The target is a PilZ domain-containing protein from Pseudomonas. Its site is a short helix with neighbouring strands and loops, offering hydrophobic side chains, exposed backbone and an arginine.

Target sequence: MSEHRKSFRIKITHDSFGECLGETRNLSPTGVYVQHPRLASLPKGAVVYGQVQDLPTGAPRVRMEVVTVDAEGIGLRYL

The binder is an antibody Fv with this starting sequence: VH: QITLKESGPTLVKPTQTLTLTCTFSGFSLSTIYMGVSWIRQPPGKALEWLALIVAQDRKTNNPSLKSRLTVTKDTSKNQVVLTMTNMDPVDTATYYCARFNVSAGFDYWGQGTLVTVSS VL: DIQMTQSPSSLSTSVGDRVTITCRASQGISSYLAWYQQKPGKAPKLLIYEASSLQSGVASRFSGSGSGTDFTFTISSLQPEDVATYFCQQERRSSPTFGQGTKLEIK

Binder residues are marked HC (heavy chain) or LC (light chain), and numbering is sequential along each chain shown. Each variant is compared with the parent sequence, the best design up to that point. All structures and changes in binding here are computational predictions, not experimental observations.

## Variant 1

Q: What does HC Y33W+Q56H with LC Y32T do, spread over CDR-H1, CDR-H2 and CDR-L1?

A: It scores far below the parent sequence and is dropped. In the parent, HC Y33 hydrogen-bonds to target H14 and the V47 backbone, HC Q56 rests on target P43, and LC Y32 lies against target H36 and P37. The variant has no reliable pose, and no single mutation can be blamed.

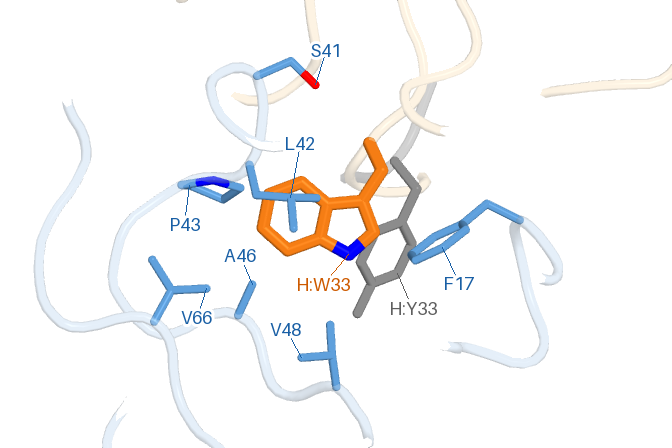
HC Y33W overlaid on the parent pose, with the old side chain gray, the new one orange, and target residues including F17, L42 and A46 blue. Dashes in these pictures mark polar contacts in a single prediction; some don't hold up in repeat predictions, and the text doesn't count them.

## Variant 2

Q: How does HC Q56I, a hydrophobic replacement in CDR-H2, fare?

A: It scores about level with the parent sequence, which stays. Glutamine leans on target P43, whereas isoleucine finds no lasting contact, so that packing appears to contribute little.

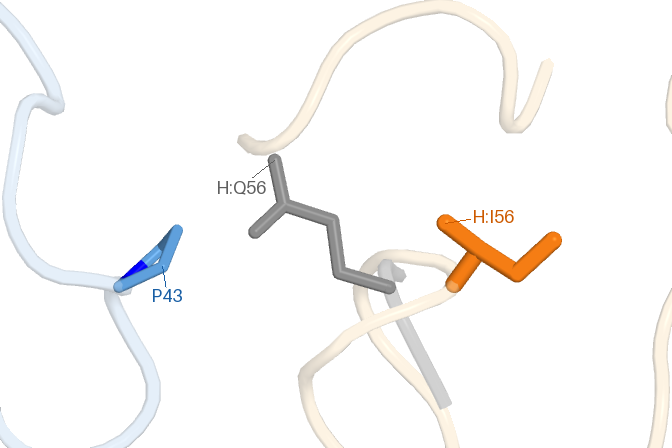
HC Q56I beside target P43.

## Variant 3

Q: What happens when HC V54D puts an acid in CDR-H2?

A: The variant is a poorer predicted binder and is set aside. Valine only grazes target S41, yet with aspartate the binder cannot be placed confidently. A carboxylate here may lose water without gaining a partner.

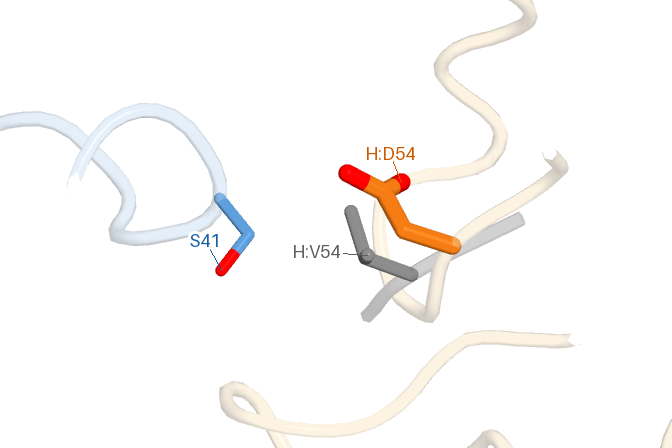
HC V54D beside target S41.

## Variant 4

Q: What about HC A55S+N101S+A104T, which introduces hydroxyl groups in CDR-H2 and CDR-H3?

A: It is predicted to strengthen binding and becomes the parent sequence. Before and after, HC position 55 has no steady contact, while HC positions 101 and 104 only brush the target around R38. Elsewhere, HC Y33 gains packing on target A46, and HC Q56 leaves target P43. These contacts do not explain the gain, and the credit cannot be divided.

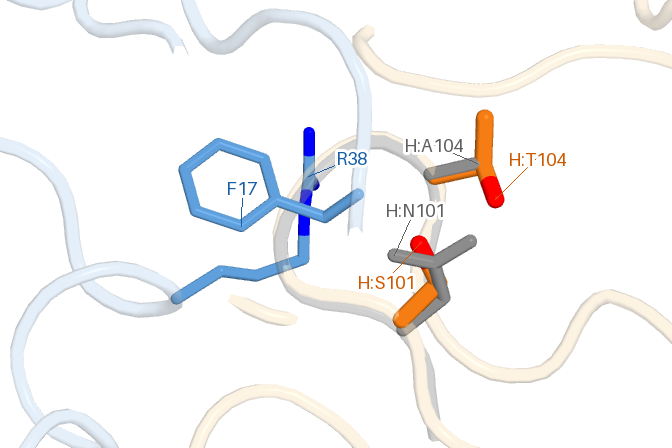
HC N101S+A104T near target F17 and R38.

## Variant 5

Q: How does HC R58K+V102E+T104H, in the same two loops, compare?

A: It is far less likely to bind, by the model, and is discarded. HC R58 had hydrogen-bonded to the backbone of target A40 and S41, and HC V102 had nestled among target F17, C20, L39 and L42. No dependable pose remains. Burying glutamate in that hydrophobic patch is one plausible cause.

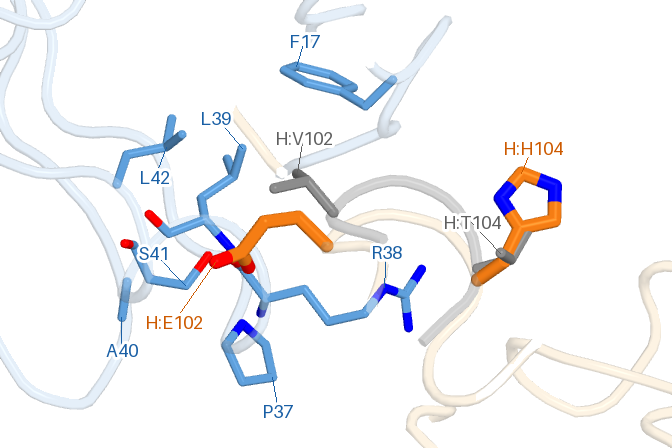
HC V102E+T104H overlaid on the parent pose, near target F17, R38, L39 and L42.

## Variant 6

Q: What does HC V102D do alone in CDR-H3?

A: It is predicted to weaken binding greatly, so valine stays. Valine combines hydrophobic packing with a hydrogen bond from its backbone to target R38, while aspartate yields no convincing complex. Although that arginine is positive, the side chain's surroundings are probably too nonpolar for an acid.

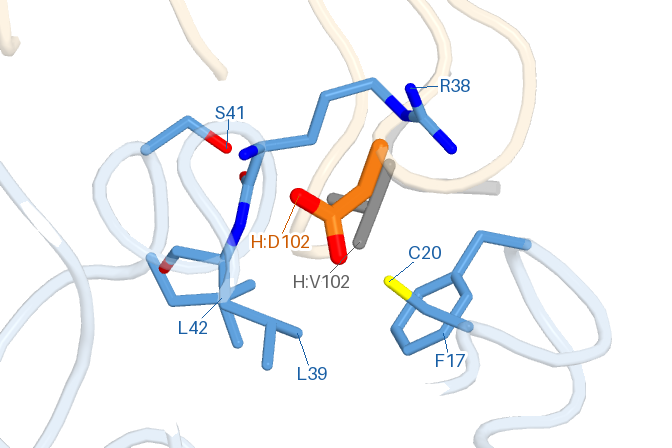
HC V102D overlaid on the parent pose, among target F17, C20, R38 and L42.

## Variant 7

Q: What follows when HC Y33G removes an aromatic side chain from CDR-H1?

A: This is a far better predicted binder, and the new parent sequence. Tyrosine had packed against target H14, S16, F17, L42 and A46 and bonded to the V47 backbone, whereas glycine only skims target F17 and L42. However, the HC I32 backbone now hydrogen-bonds to target S16, and HC Q56 replaces HC R58 against target P43. The ring may have crowded the interface, or glycine's flexibility may let the loop settle. A residue with many contacts can still be a poor fit.

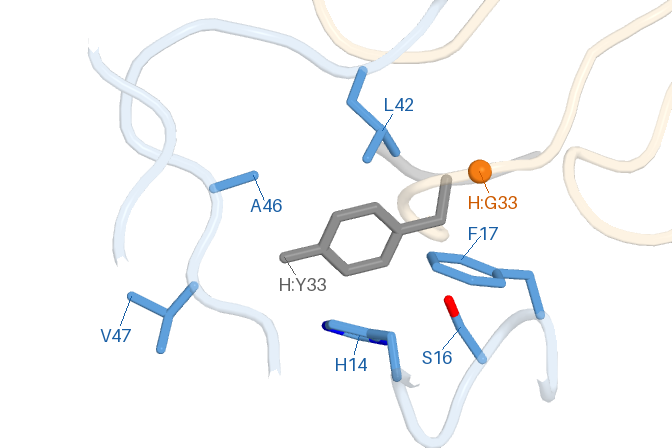
HC Y33G with target H14, S16, F17, L42, A46 and V47.

## Variant 8

Q: Where does HC I32S+Q56N+F100E, with a mutation in each heavy-chain CDR, land?

A: It scores far below the parent sequence and is not kept. HC S32 retains the backbone bond to target S16 but loses isoleucine's packing on target H14, P43 and A46. HC E100 still meets target R38 but gives up target S41, and the salt bridge from LC E50 to that arginine disappears. HC N56 gains bonds to the backbone of target A40 and L42, but the new contacts apparently cannot offset the losses.

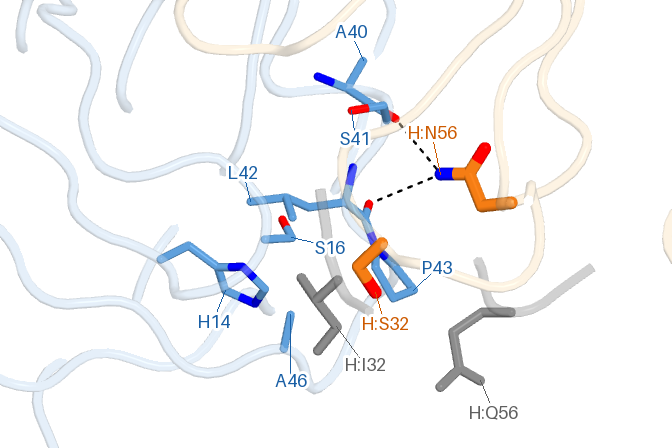
HC I32S+Q56N with target H14, S16, A40, L42, P43 and A46.

## Variant 9

Q: What comes of HC G33Y+G105E together with the framework mutation LC Y49D?

A: The result is a far poorer predicted binder, and the parent sequence stands. HC G105 and LC Y49 sit at the fringe of target R38, where acids might seem welcome, but the variant finds no reliable pose. The restored tyrosine, disfavoured in variant 7, could account for the drop, leaving the acids' effect unknown.

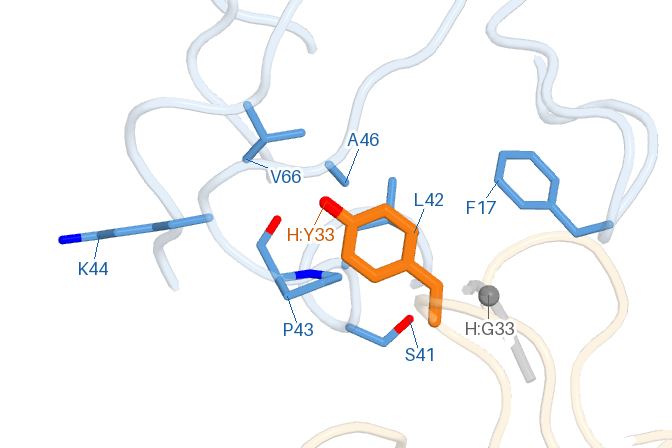
HC G33Y overlaid on the parent pose, near target F17, L42, P43 and A46.

## Variant 10

Q: And HC G33A+G105R combined with LC E91A in CDR-L3?

A: By the model, this variant is much less likely to bind, and it is dropped. LC E91 had formed a salt bridge with target R38, which alanine cannot do, and HC R105 would bring a like charge near that arginine. Electrostatics is a reasonable suspect, but there is no trustworthy pose, and the methyl added at HC position 33 may also matter.

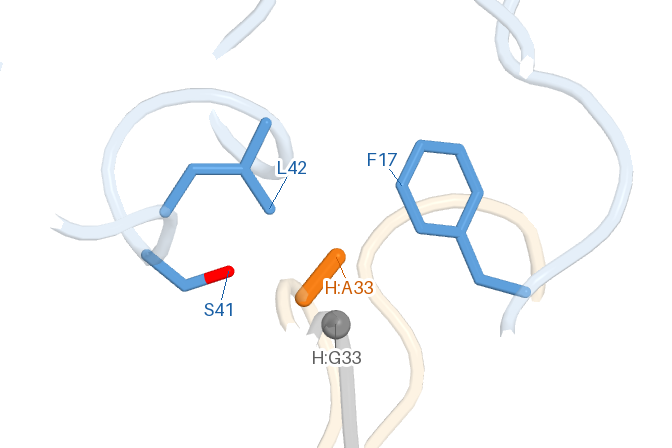
HC G33A overlaid on the parent pose, near target F17, S41 and L42.

## Variant 11

Q: What is the effect of LC R92Y, exchanging a charge for a ring in CDR-L3?

A: Predicted binding is essentially unchanged, and the parent sequence is retained. Arginine forms a salt bridge with target E72, while tyrosine merely brushes target P37. That bridge seems dispensable, perhaps because water satisfies both charges nearly as well.

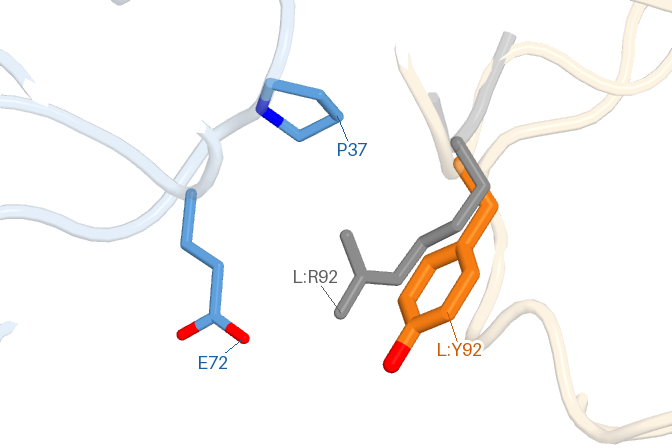
LC R92Y with target P37 and E72.

## Variant 12

Q: How does CDR-H3 respond to HC S103D?

A: The mutation is predicted to weaken binding sharply and is rejected. Both residues bond to target R38 through their backbone, but serine also hydrogen-bonds to the backbone of target F17, whereas aspartate only rests against that residue. Aspartate lacks serine's hydroxyl donor, and nearby target E19 may repel it.

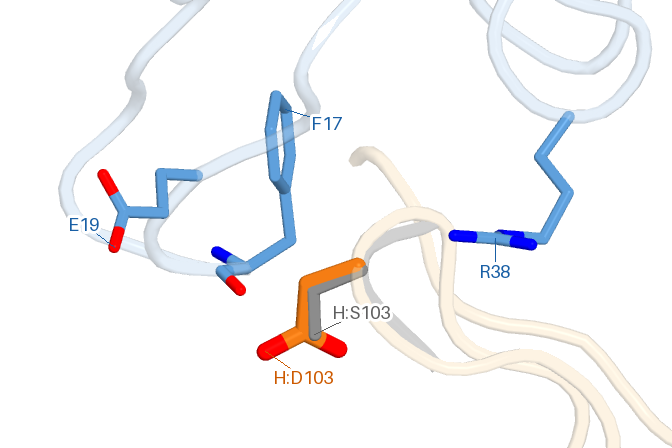
HC S103D with target F17, E19 and R38.

## Variant 13

Q: What if HC V102Y places an aromatic ring in CDR-H3?

A: The variant scores far below the parent sequence, which keeps its valine. Valine fits against target F17, C20, R38 and L42, but tyrosine gives no well-defined complex. Either its bulk or its hydroxyl could be responsible.

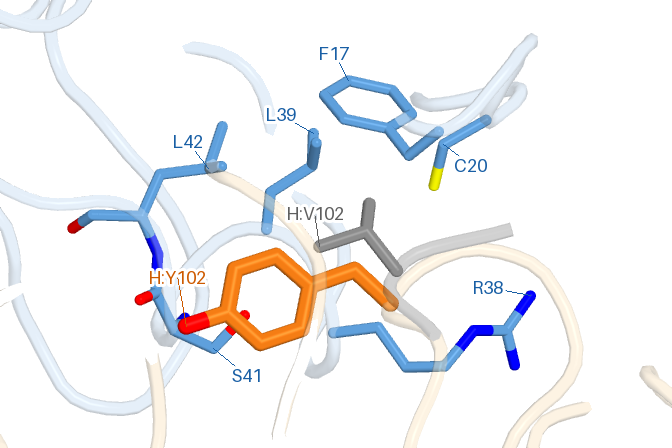
HC V102Y overlaid on the parent pose, among target F17, C20, R38 and L42.

## Variant 14

Q: How does HC T104W, further along that loop, compare?

A: It is a poorer predicted binder, so threonine stays. Threonine lightly touches target R38, and tryptophan adds only a glancing contact with target F17. HC S103 gains a bond to the target E19 backbone, but HC I32 loses its bond to target S16 and HC V102 parts from target L42. The large ring seems to shift its neighbours.

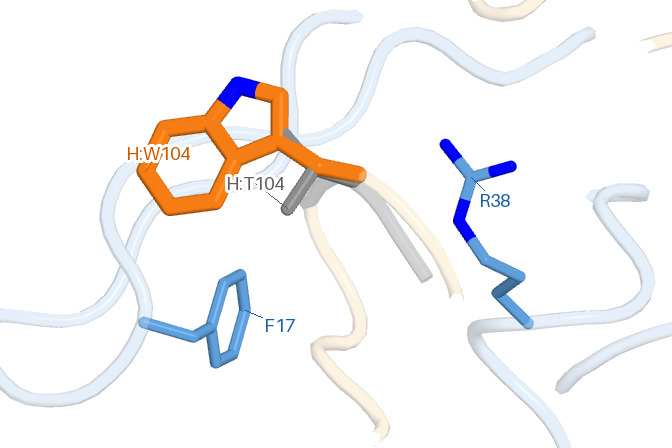
HC T104W near target F17 and R38.

## Variant 15

Q: What does HC V102F, a ring without a hydroxyl, do?

A: It makes binding far less likely, by the model, and is discarded. Valine's fit against target F17, C20 and L42 gives way to an uncertain pose. Since phenylalanine fares like tyrosine, size or shape is the likelier problem for both.

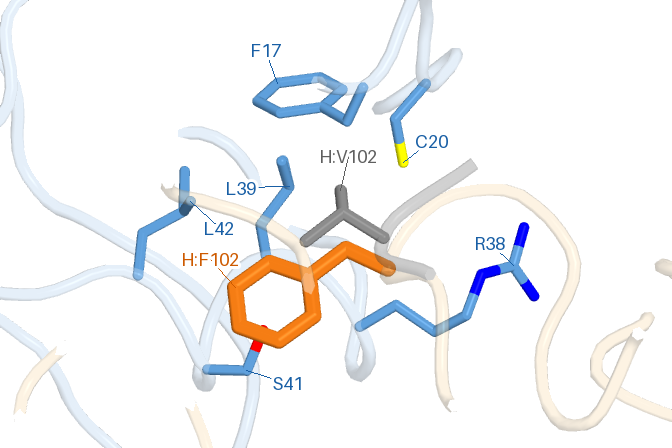
HC V102F overlaid on the parent pose, among target F17, C20, R38 and L42.

## Variant 16

Q: What happens with HC R58K+S101I and LC Y32S?

A: The combination is predicted to weaken binding and is not carried forward. The binder adopts a different pose. Where HC R58 had bonded to the backbone of target A40, S41 and L42, lysine lies against target P60. HC I101 grazes target K6 instead of F17 and R38, and LC S32 loses tyrosine's packing on target H36 and P37. Losing these anchors may permit the move, though no mutation is isolated.

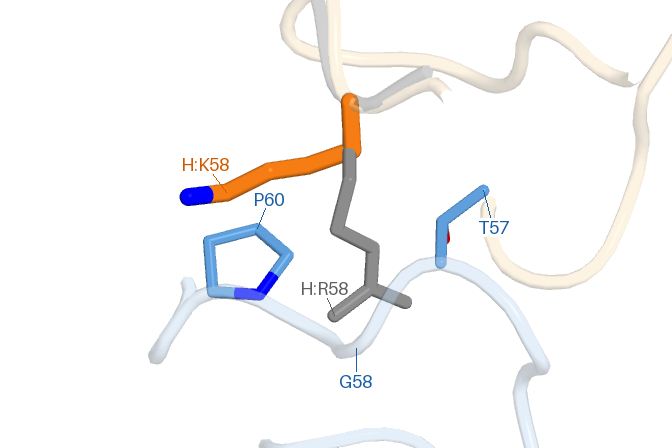
HC R58K, with the parent binder overlaid on the new pose, near target T57, G58 and P60.

## Variant 17

Q: How does HC V54H+R58F+S101E, across CDR-H2 and CDR-H3, fare?

A: It scores far below the parent sequence and is set aside. HC H54 still packs against target S41, but HC F58 cannot donate arginine's hydrogen bonds and hardly reaches target A40. HC E101 remains peripheral. Meanwhile HC V102 trades target C20 and L42 for L39, and HC S103 loses its bond to target F17, suggesting that both loops are disturbed.

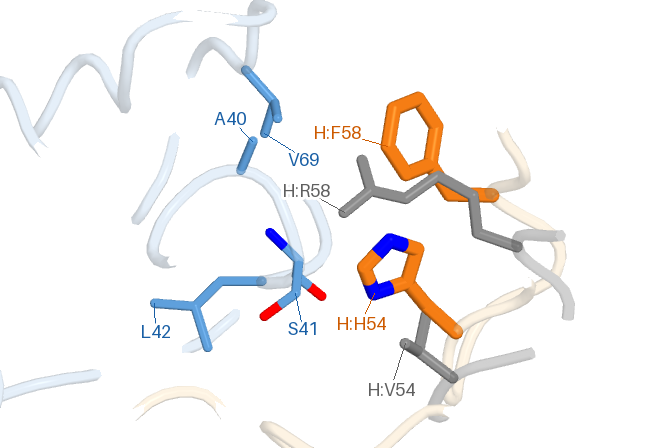
HC V54H+R58F with target A40, S41, L42 and V69.

## Variant 18

Q: What results from the longer or larger side chains of HC I32M+S101Y+T104W?

A: The variant is a much poorer predicted binder, leaving the parent sequence in place. HC I32 had packed against target H14, P43 and A46, while the other two residues made only faint contact. No credible pose emerges. HC T104W is unfavourable alone, and the other mutations may add crowding.

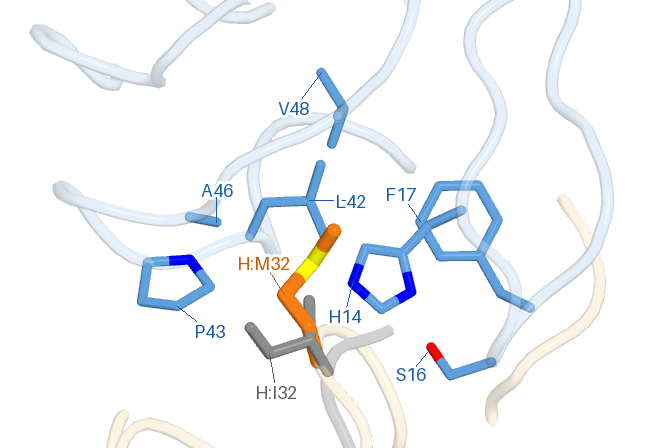
HC I32M overlaid on the parent pose, near target H14, S16, P43 and A46.

## The resulting design

The best design is variant 7, which carries HC Y33G+A55S+N101S+A104T and is a far better predicted binder than the start.

Its sequence: VH: QITLKESGPTLVKPTQTLTLTCTFSGFSLSTIGMGVSWIRQPPGKALEWLALIVSQDRKTNNPSLKSRLTVTKDTSKNQVVLTMTNMDPVDTATYYCARFSVSTGFDYWGQGTLVTVSS VL: DIQMTQSPSSLSTSVGDRVTITCRASQGISSYLAWYQQKPGKAPKLLIYEASSLQSGVASRFSGSGSGTDFTFTISSLQPEDVATYFCQQERRSSPTFGQGTKLEIK

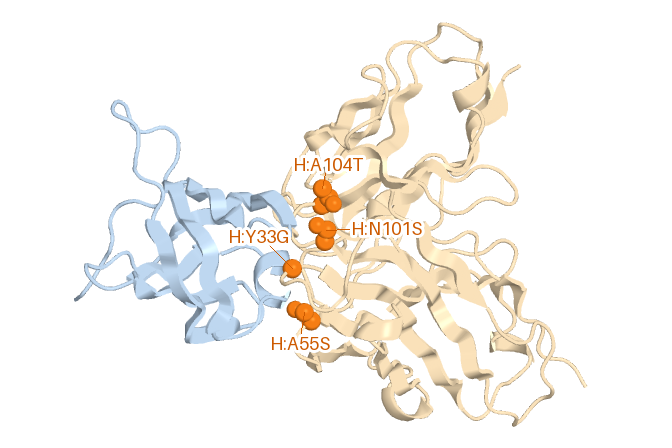
The whole final complex, with the target pale blue, the binder pale orange, and side chains that differ from the start as orange spheres.

## What this target wants

The predictions favor a compact CDR-H3 against target F17 and R38. Single mutations support a small hydrophobic valine at HC 102 and a hydrogen-bond-donating serine at HC 103. In the other loops, they support glycine over tyrosine at HC 33 and valine over aspartate at HC 54.

Around this core, the modelled interface uses hydrophobic HC I32, aromatic HC F100 and LC Y32, HC R58 to bond with the target backbone, and acidic LC E50 and LC E91 to pair with target R38. Their individual importance is less certain, since none is mutated alone. HC Q56 and LC R92 each tolerate the single replacement tried.

The predictions argue against acids at HC 54, 102 and 103, and against bulky rings at HC 33, 102 and 104. Overall, they favor modest side chains that let the heavy-chain loops sit close to the target.